The starting design was a helical minibinder of 93 residues, modelled against the restriction system protein Mrr-like N-terminal domain-containing protein from Pandoraea apista. All structures and binding effects described here were computed, and none was measured.

Target sequence: MSYAELDAAILKSVSGGYVTYSYLISKHGRLADSLAKPDYVGERNGWRLIDRRLQALRKRGEITFSRKEGWTIAASQAAEERKS

Starting design: SFLDVFIEALKETHENGSPSPERRAAAERAFREELPVPPELQEFANQQAKTLFDFVQAFAVYIKRGEMTLEDGLAELRALAADVRRRIEEAKQ

Backbone model:
């Protein structure tokens, strides 16, 4: 199973503006649930998968996070950080 | 209100790292009792309750990581619960 569809959906959302964890979970939670393996009690934790994909994309330099602005595309985050 | 039960679940999850099955069951029960729906809407309502509880679990993690304050998590949870109530009531129209 590929995470490419989820990653692309996340990047599209983040590129549209400053986004919060809440927005991403609301928008992509059902897709992420469908991709997540059920846990020990059978629950699909799409929110956890979204978090893991966000961290992977951040580690690759594609997006970044701040409490003030949420998730942003990395180039715009560098510009925003100089304003503080 | 069901919001109070979800708020207590967030606090418990924040303190303990995960919610107890009992707390999750109580939150789901409170939700169904306060926002009853016709049978054709029950799957939709169940999904709303799951989504709200996903936020409880996620916010506890983000608070522990310093990416969200507890105060902000509680305020967001309250706003999300209000949105869920509105969606349920609109679906019943």
């Amino acid at each position: 199973m590929s995470y490419a569809e989820l990653d692309a959906a996340i990047l599209k959302s983040v590129s549209g503006g400053y986004v919060t964890y809440s927005y991403l979970i609301s928008k992509h939670g059902r897709l992420a649930d469908s991709l997540a393996k059920p846990d020990y009690v059978g629950e699909r934790n799409g929110w956890r998968l979204i978090d893991r994909r966000l961290q992977a994309l951040r580690k690759r330099g594609e997006i970044t996070f701040s409490r003030k602005e949420g998730w942003t595309i990395a180039a715009s985050q560098a510009a925003e950080e100089r304003k503080s | 209100s069901f919001l109070d039960v979800f708020i207590e679940a967030l606090k418990e999850t924040h303190e303990n790292g995960s919610p107890s099955p009992e707390r999750r069951a109580a939150a789901e029960r409170a939700f169904r009792e306060e926002l009853p729906v016709p049978p054709e809407l029950q799957e939709f309502a169940n999904q709303q309750a799951k989504t709200l509880f996903d936020f409880v679990q996620a916010f506890a993690v983000y608070i522990k990581r310093g990416e969200m304050t507890l105060e902000d998590g509680l305020a967001e949870l309250r706003a999300l619960a209000a949105d869920v109530r509105r969606r349920i009531e609109e679906a019943k129209q």

The binder's third helix supplied most of the interface. Its D54, Q57, A58 and V61 gathered around target W47, while its F55 and Y62 together covered target Y21, S22, I25 and S26. Binder R24, K50 and R65 formed salt bridges with target E43, D33 and D51, respectively. Binder R65 and the loop residue E67 hydrogen-bonded to target Y21, and E76, on the fourth helix, to target S22. Each trial modified the running best and was compared with it.

Trial 1 combined D54E and Y62R and was predicted to be severely damaging. No reliable binding arrangement emerged. Binder D54 had rested on target W47 near the acidic D33, and Y62 on target Y21 and I25. A longer acid may have increased repulsion, or arginine may have been a poor replacement for a ring on a nonpolar patch.

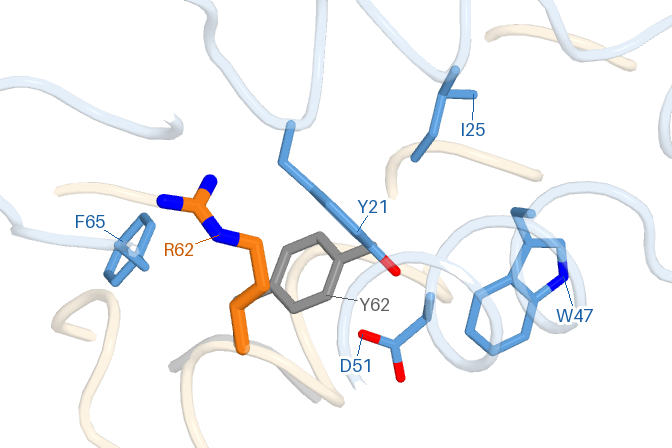
Y62R near target Y21, I25 and W47, with the old side chain gray, the new one orange and target residues blue. Each close-up shows one of several predicted models, with close polar atoms joined by dashes; the text follows the consensus of the predictions, so the two can differ.

In trial 2, Q57N with E76K was predicted to be highly damaging, leaving the binder's placement uncertain. The first substitution shortened a side chain lying against target W47, and the second replaced the hydrogen-bond partner of target S22 with an oppositely charged group. Either could have been responsible.

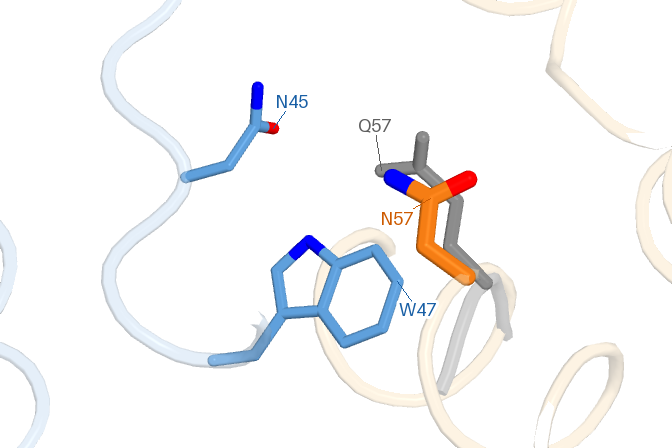
Q57N beside target N45 and W47.

R24K and Q47D, in trial 3, were also predicted to be very damaging, with no dependable model of the complex. Binder R24 had paired with target E43, and binder Q47 had only grazed target R30 and D33. Lysine kept the charge but has less reach, while the new aspartate may have been repelled by target D33.

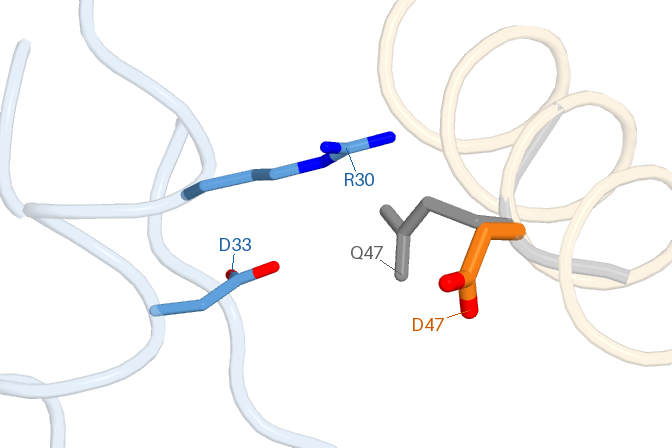
Q47D near target R30 and D33, with the variant superimposed on the earlier pose.

Trial 4 introduced Q47R and L80T, a pair predicted to be advantageous. Binder R47 now lay close to the like-charged target R30, and position 80 made no consistent contact before or after, so the contacts did not explain the gain. Both substitutions entered the running best.

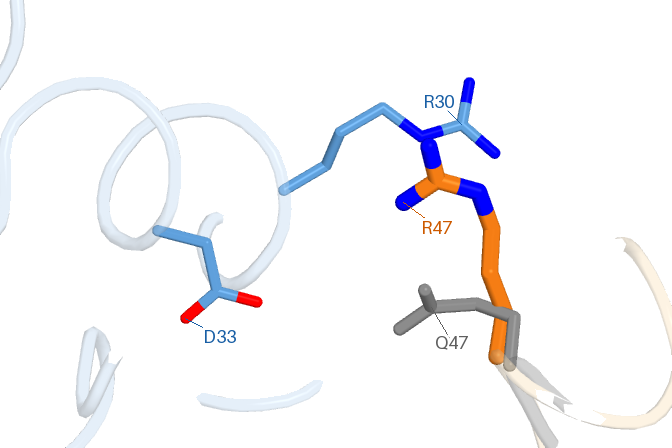
Q47R beside target R30 and D33.

For F55Y with A58Y, in trial 5, the predicted effect was severely damaging. The binder no longer had a credible placement. Its F55 had lain against target S22 and I25, and its A58 against target W47. An added hydroxyl at one site or a whole ring at the other may have crowded these contacts.

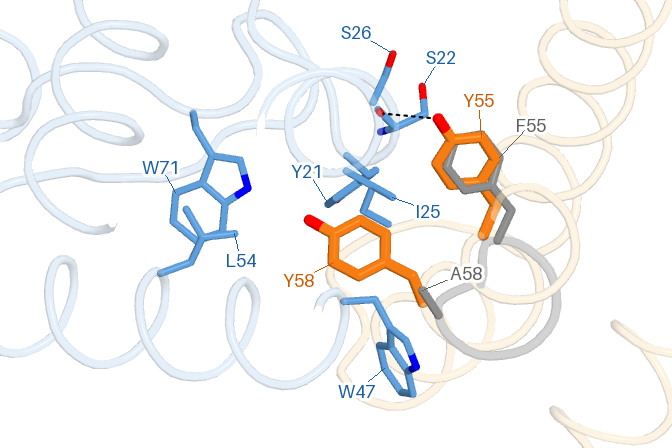
A58Y and F55Y near target Y21, S22, I25, S26 and W47.

Trial 6 paired F55M with I63K and was predicted to be advantageous. Binder M55 kept the contacts with target S22 and I25, while position 63 stayed out of the interface. Binder R47 also settled against target R30, and T51 against target S26. Flexible methionine may have let the helix seat better, although an indirect effect of K63 could not be excluded. Both were carried forward.

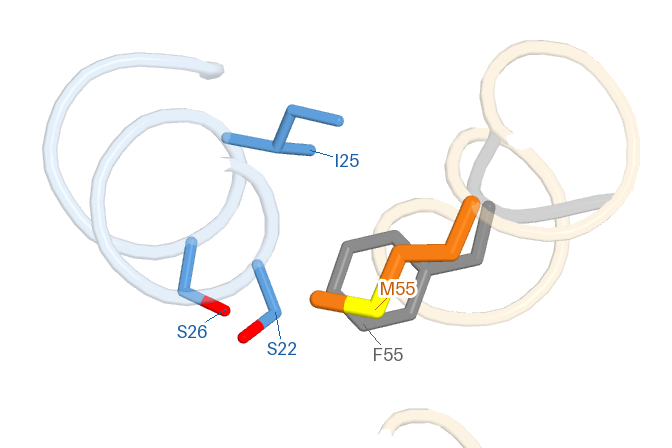
F55M against target S22, I25 and S26.

K50E and R65P together were predicted to be highly damaging in trial 7, which produced no trustworthy complex. Binder K50 had bridged target D33 and E43 and hydrogen-bonded to the backbone of target R44, while binder R65 had engaged target Y21 and D51. Glutamate would face two acids, and proline could neither replace arginine's bonds nor easily fit a helix.

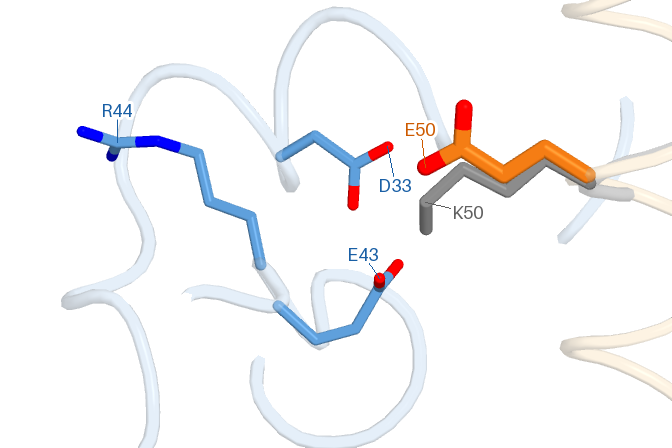
K50E near target D33, E43 and R44, with the variant superimposed on the earlier pose.

In trial 8, Y62M with E67M was predicted to be very damaging. Binder M62 still touched target Y21 and added target F65. Binder M67 lay against target F65 and W71, but lacked the glutamate's hydrogen bond to target Y21 and salt bridge to target R58. Nonpolar contact apparently did not make up for those bonds, though losing the binder's ring may also have mattered.

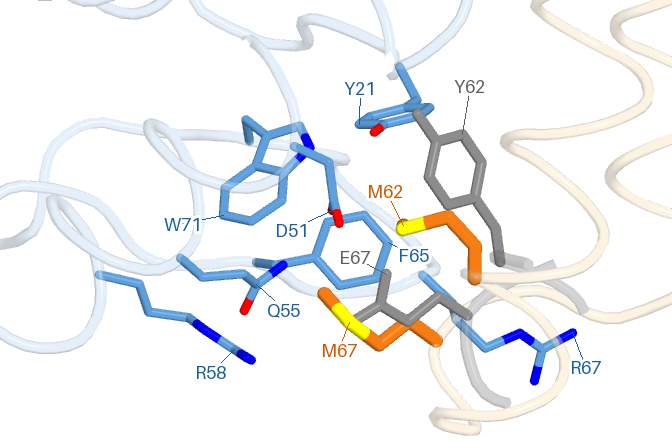
E67M and Y62M among target Y21, R58, F65 and W71.

Q57H alone, in trial 9, was predicted to be tolerated, with little net change. Histidine preserved the packing on target W47 and added a hydrogen bond to target R48. That bond brought no evident benefit, and the running best kept glutamine.

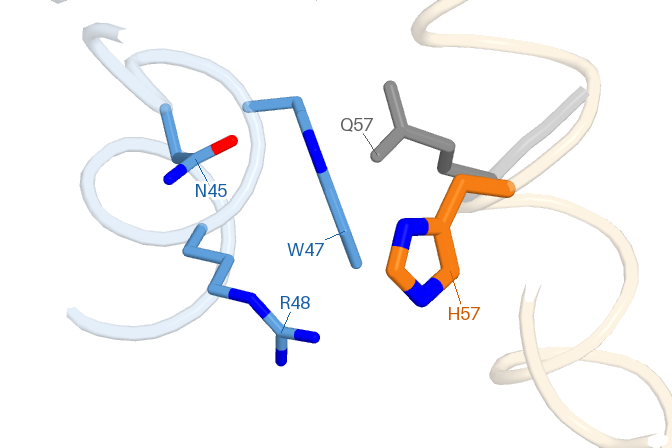
Q57H beside target W47 and R48.

Trial 10 tested K50Y, which was predicted to be severely damaging. Tyrosine made no lasting contact, forfeiting the salt bridges to target D33 and E43 and the bond to the backbone of target R44. This single substitution pointed to a need for positive charge here, consistent with the earlier K50E variant.

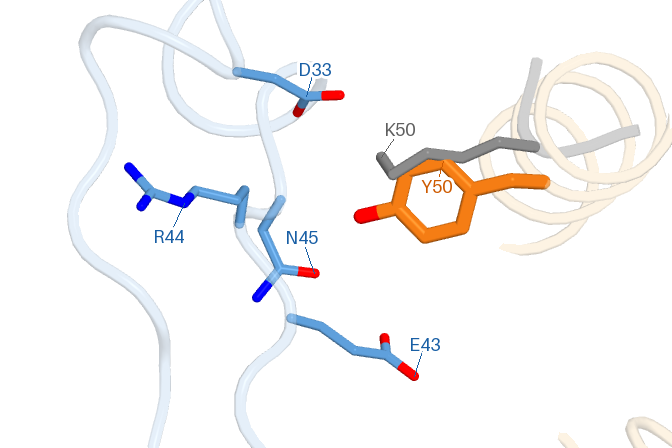
K50Y near target D33, E43 and R44.

The prediction for D54L with A58Q, in trial 11, was highly damaging, and the binder's position could not be established. Both original residues had touched target W47. Leucine removed a charge near target D33, but both replacements were larger and may not have fitted around the tryptophan.

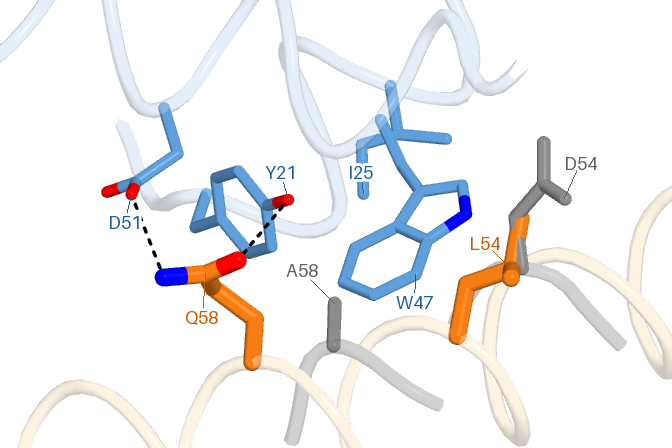
A58Q and D54L near target Y21, I25, W47 and D51.

Trial 12 combined Q57N with E76V and was predicted to be very damaging. The binder adopted a different pose, in which its N57 no longer held target W47 and its V76 touched target Y21 and S22 without the former hydrogen bond. As in trial 2, the effects of shortening residue 57 and losing E76 could not be separated.

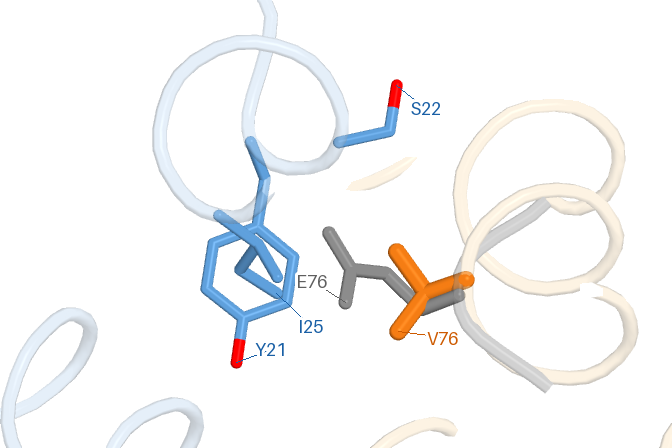
E76V near target Y21, S22 and I25, with the old binder superimposed on the new pose.

In trial 13, R47P was predicted to be tolerated, performing about as well as the running best. Binder R47 had by then formed a salt bridge with target D33. Proline lost this, but also removed the like charge beside target R30, stayed against that residue and accepted a hydrogen bond from it through the backbone. These effects may have cancelled, and arginine was retained.

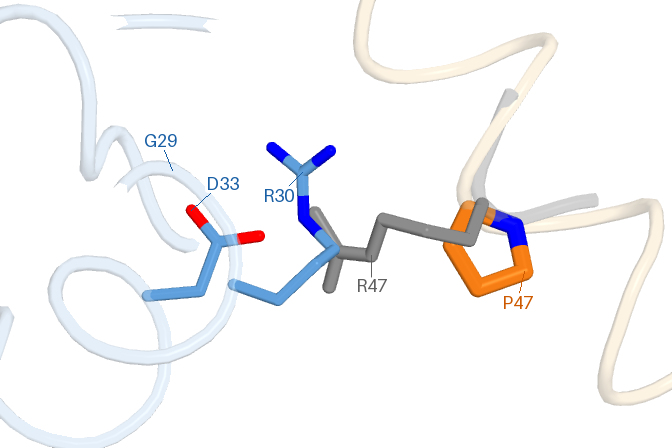
R47P beside target G29, R30 and D33.

T80L, in trial 14, was predicted to be advantageous. Threonine had only brushed target S22 and S26, whereas the restored leucine packed against target S22, presumably through its greater nonpolar reach. The gain came even though binder M55 lost contact with target I25, and L80 joined the running best. This hinted that Q47R had driven the gain in trial 4, although the surrounding sequence had since changed.

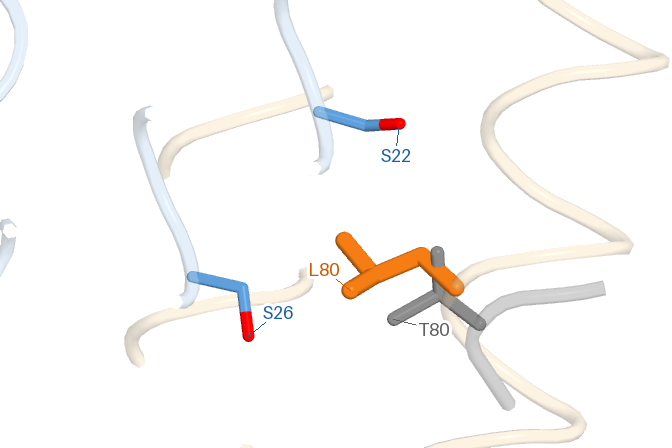
T80L beside target S22 and S26.

Trial 15 made D54S and Y62F, which were predicted to be damaging, though not severely. Binder S54 stayed on target W47 without placing an acid near target D33 and E43. Binder F62 kept target Y21 and also touched target D51. With packing preserved and repulsion seemingly relieved, the contacts offered no clear reason for the decline.

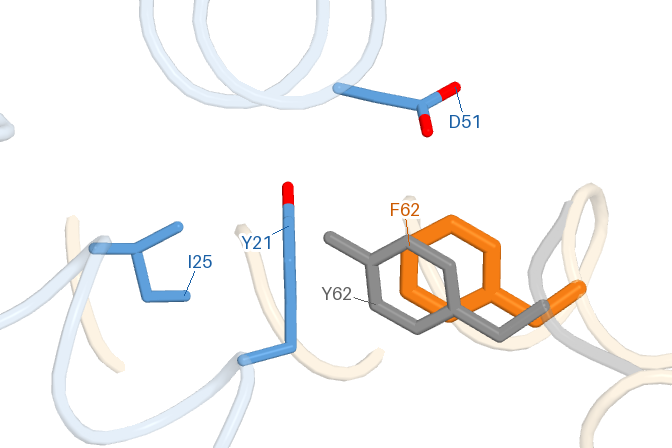
Y62F near target Y21, I25 and D51.

A58V with E67Y was predicted to be highly damaging in trial 16. Binder V58 reached target Y21 as well as W47, but binder Y67 kept only target F65, losing the glutamate's bonds to target Y21 and R58. Binder R65 and M68 also lost their hold on target Y21. New contacts with target I25 and W71 apparently could not offset this disruption.

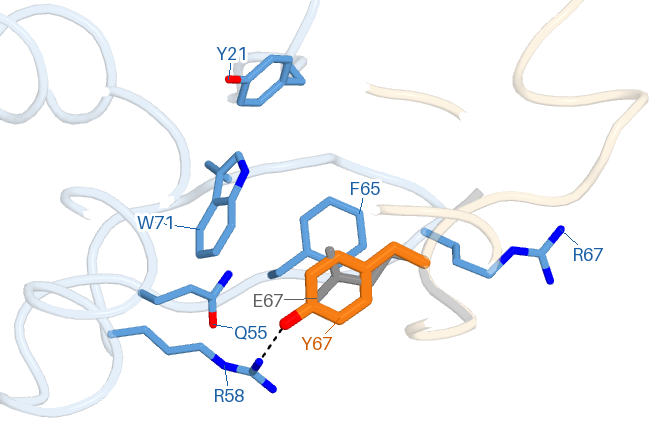
E67Y among target Y21, R58, F65 and W71.

In trial 17, A58F alone was predicted to be severely damaging. Where alanine had touched only target W47, the ring also contacted target Y21, I25 and D51. However, binder R65 lost its hydrogen bond to target Y21, and binder E67 its packing there. The bulk probably displaced these neighbors, in keeping with the poor results of every variant that enlarged position 58.

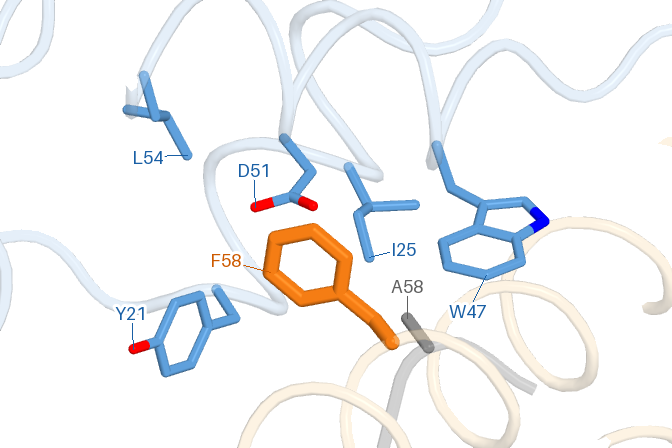
A58F among target Y21, I25, W47 and D51.

The best design overall came from trial 14 and differed from the start by Q47R, F55M and I63K. It was predicted to bind far better than the starting design, with a confidently modelled interface.

Final design: SFLDVFIEALKETHENGSPSPERRAAAERAFREELPVPPELQEFANRQAKTLFDMVQAFAVYKKRGEMTLEDGLAELRALAADVRRRIEEAKQ

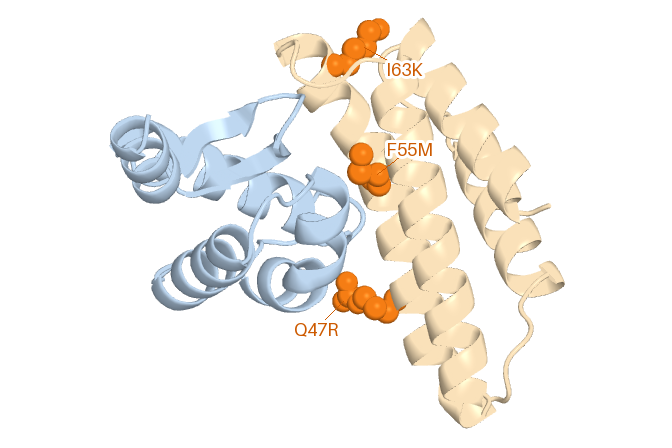
The final complex, with the target pale blue, the binder pale orange and side chains that differ from the start as orange spheres.

Against this target, the predictions favored a positively charged binder K50 facing target D33 and E43, a small A58 against target W47, and a nonpolar L80 against target S22. Single substitutions supported each of these. Binder position 57 accepted glutamine or histidine, and position 47 arginine or proline. Evidence from paired substitutions, which was less direct, favored flexible M55 and retention of binder R24 and D54. It likewise favored aromatic Y62 and charged R65 and E67 around target Y21, and a hydrogen-bonding E76 at target S22. The changes to avoid were removing the charge at binder position 50, adding bulk at 58 and, less certainly, trading the polar bonds at 67 or 76 for nonpolar packing.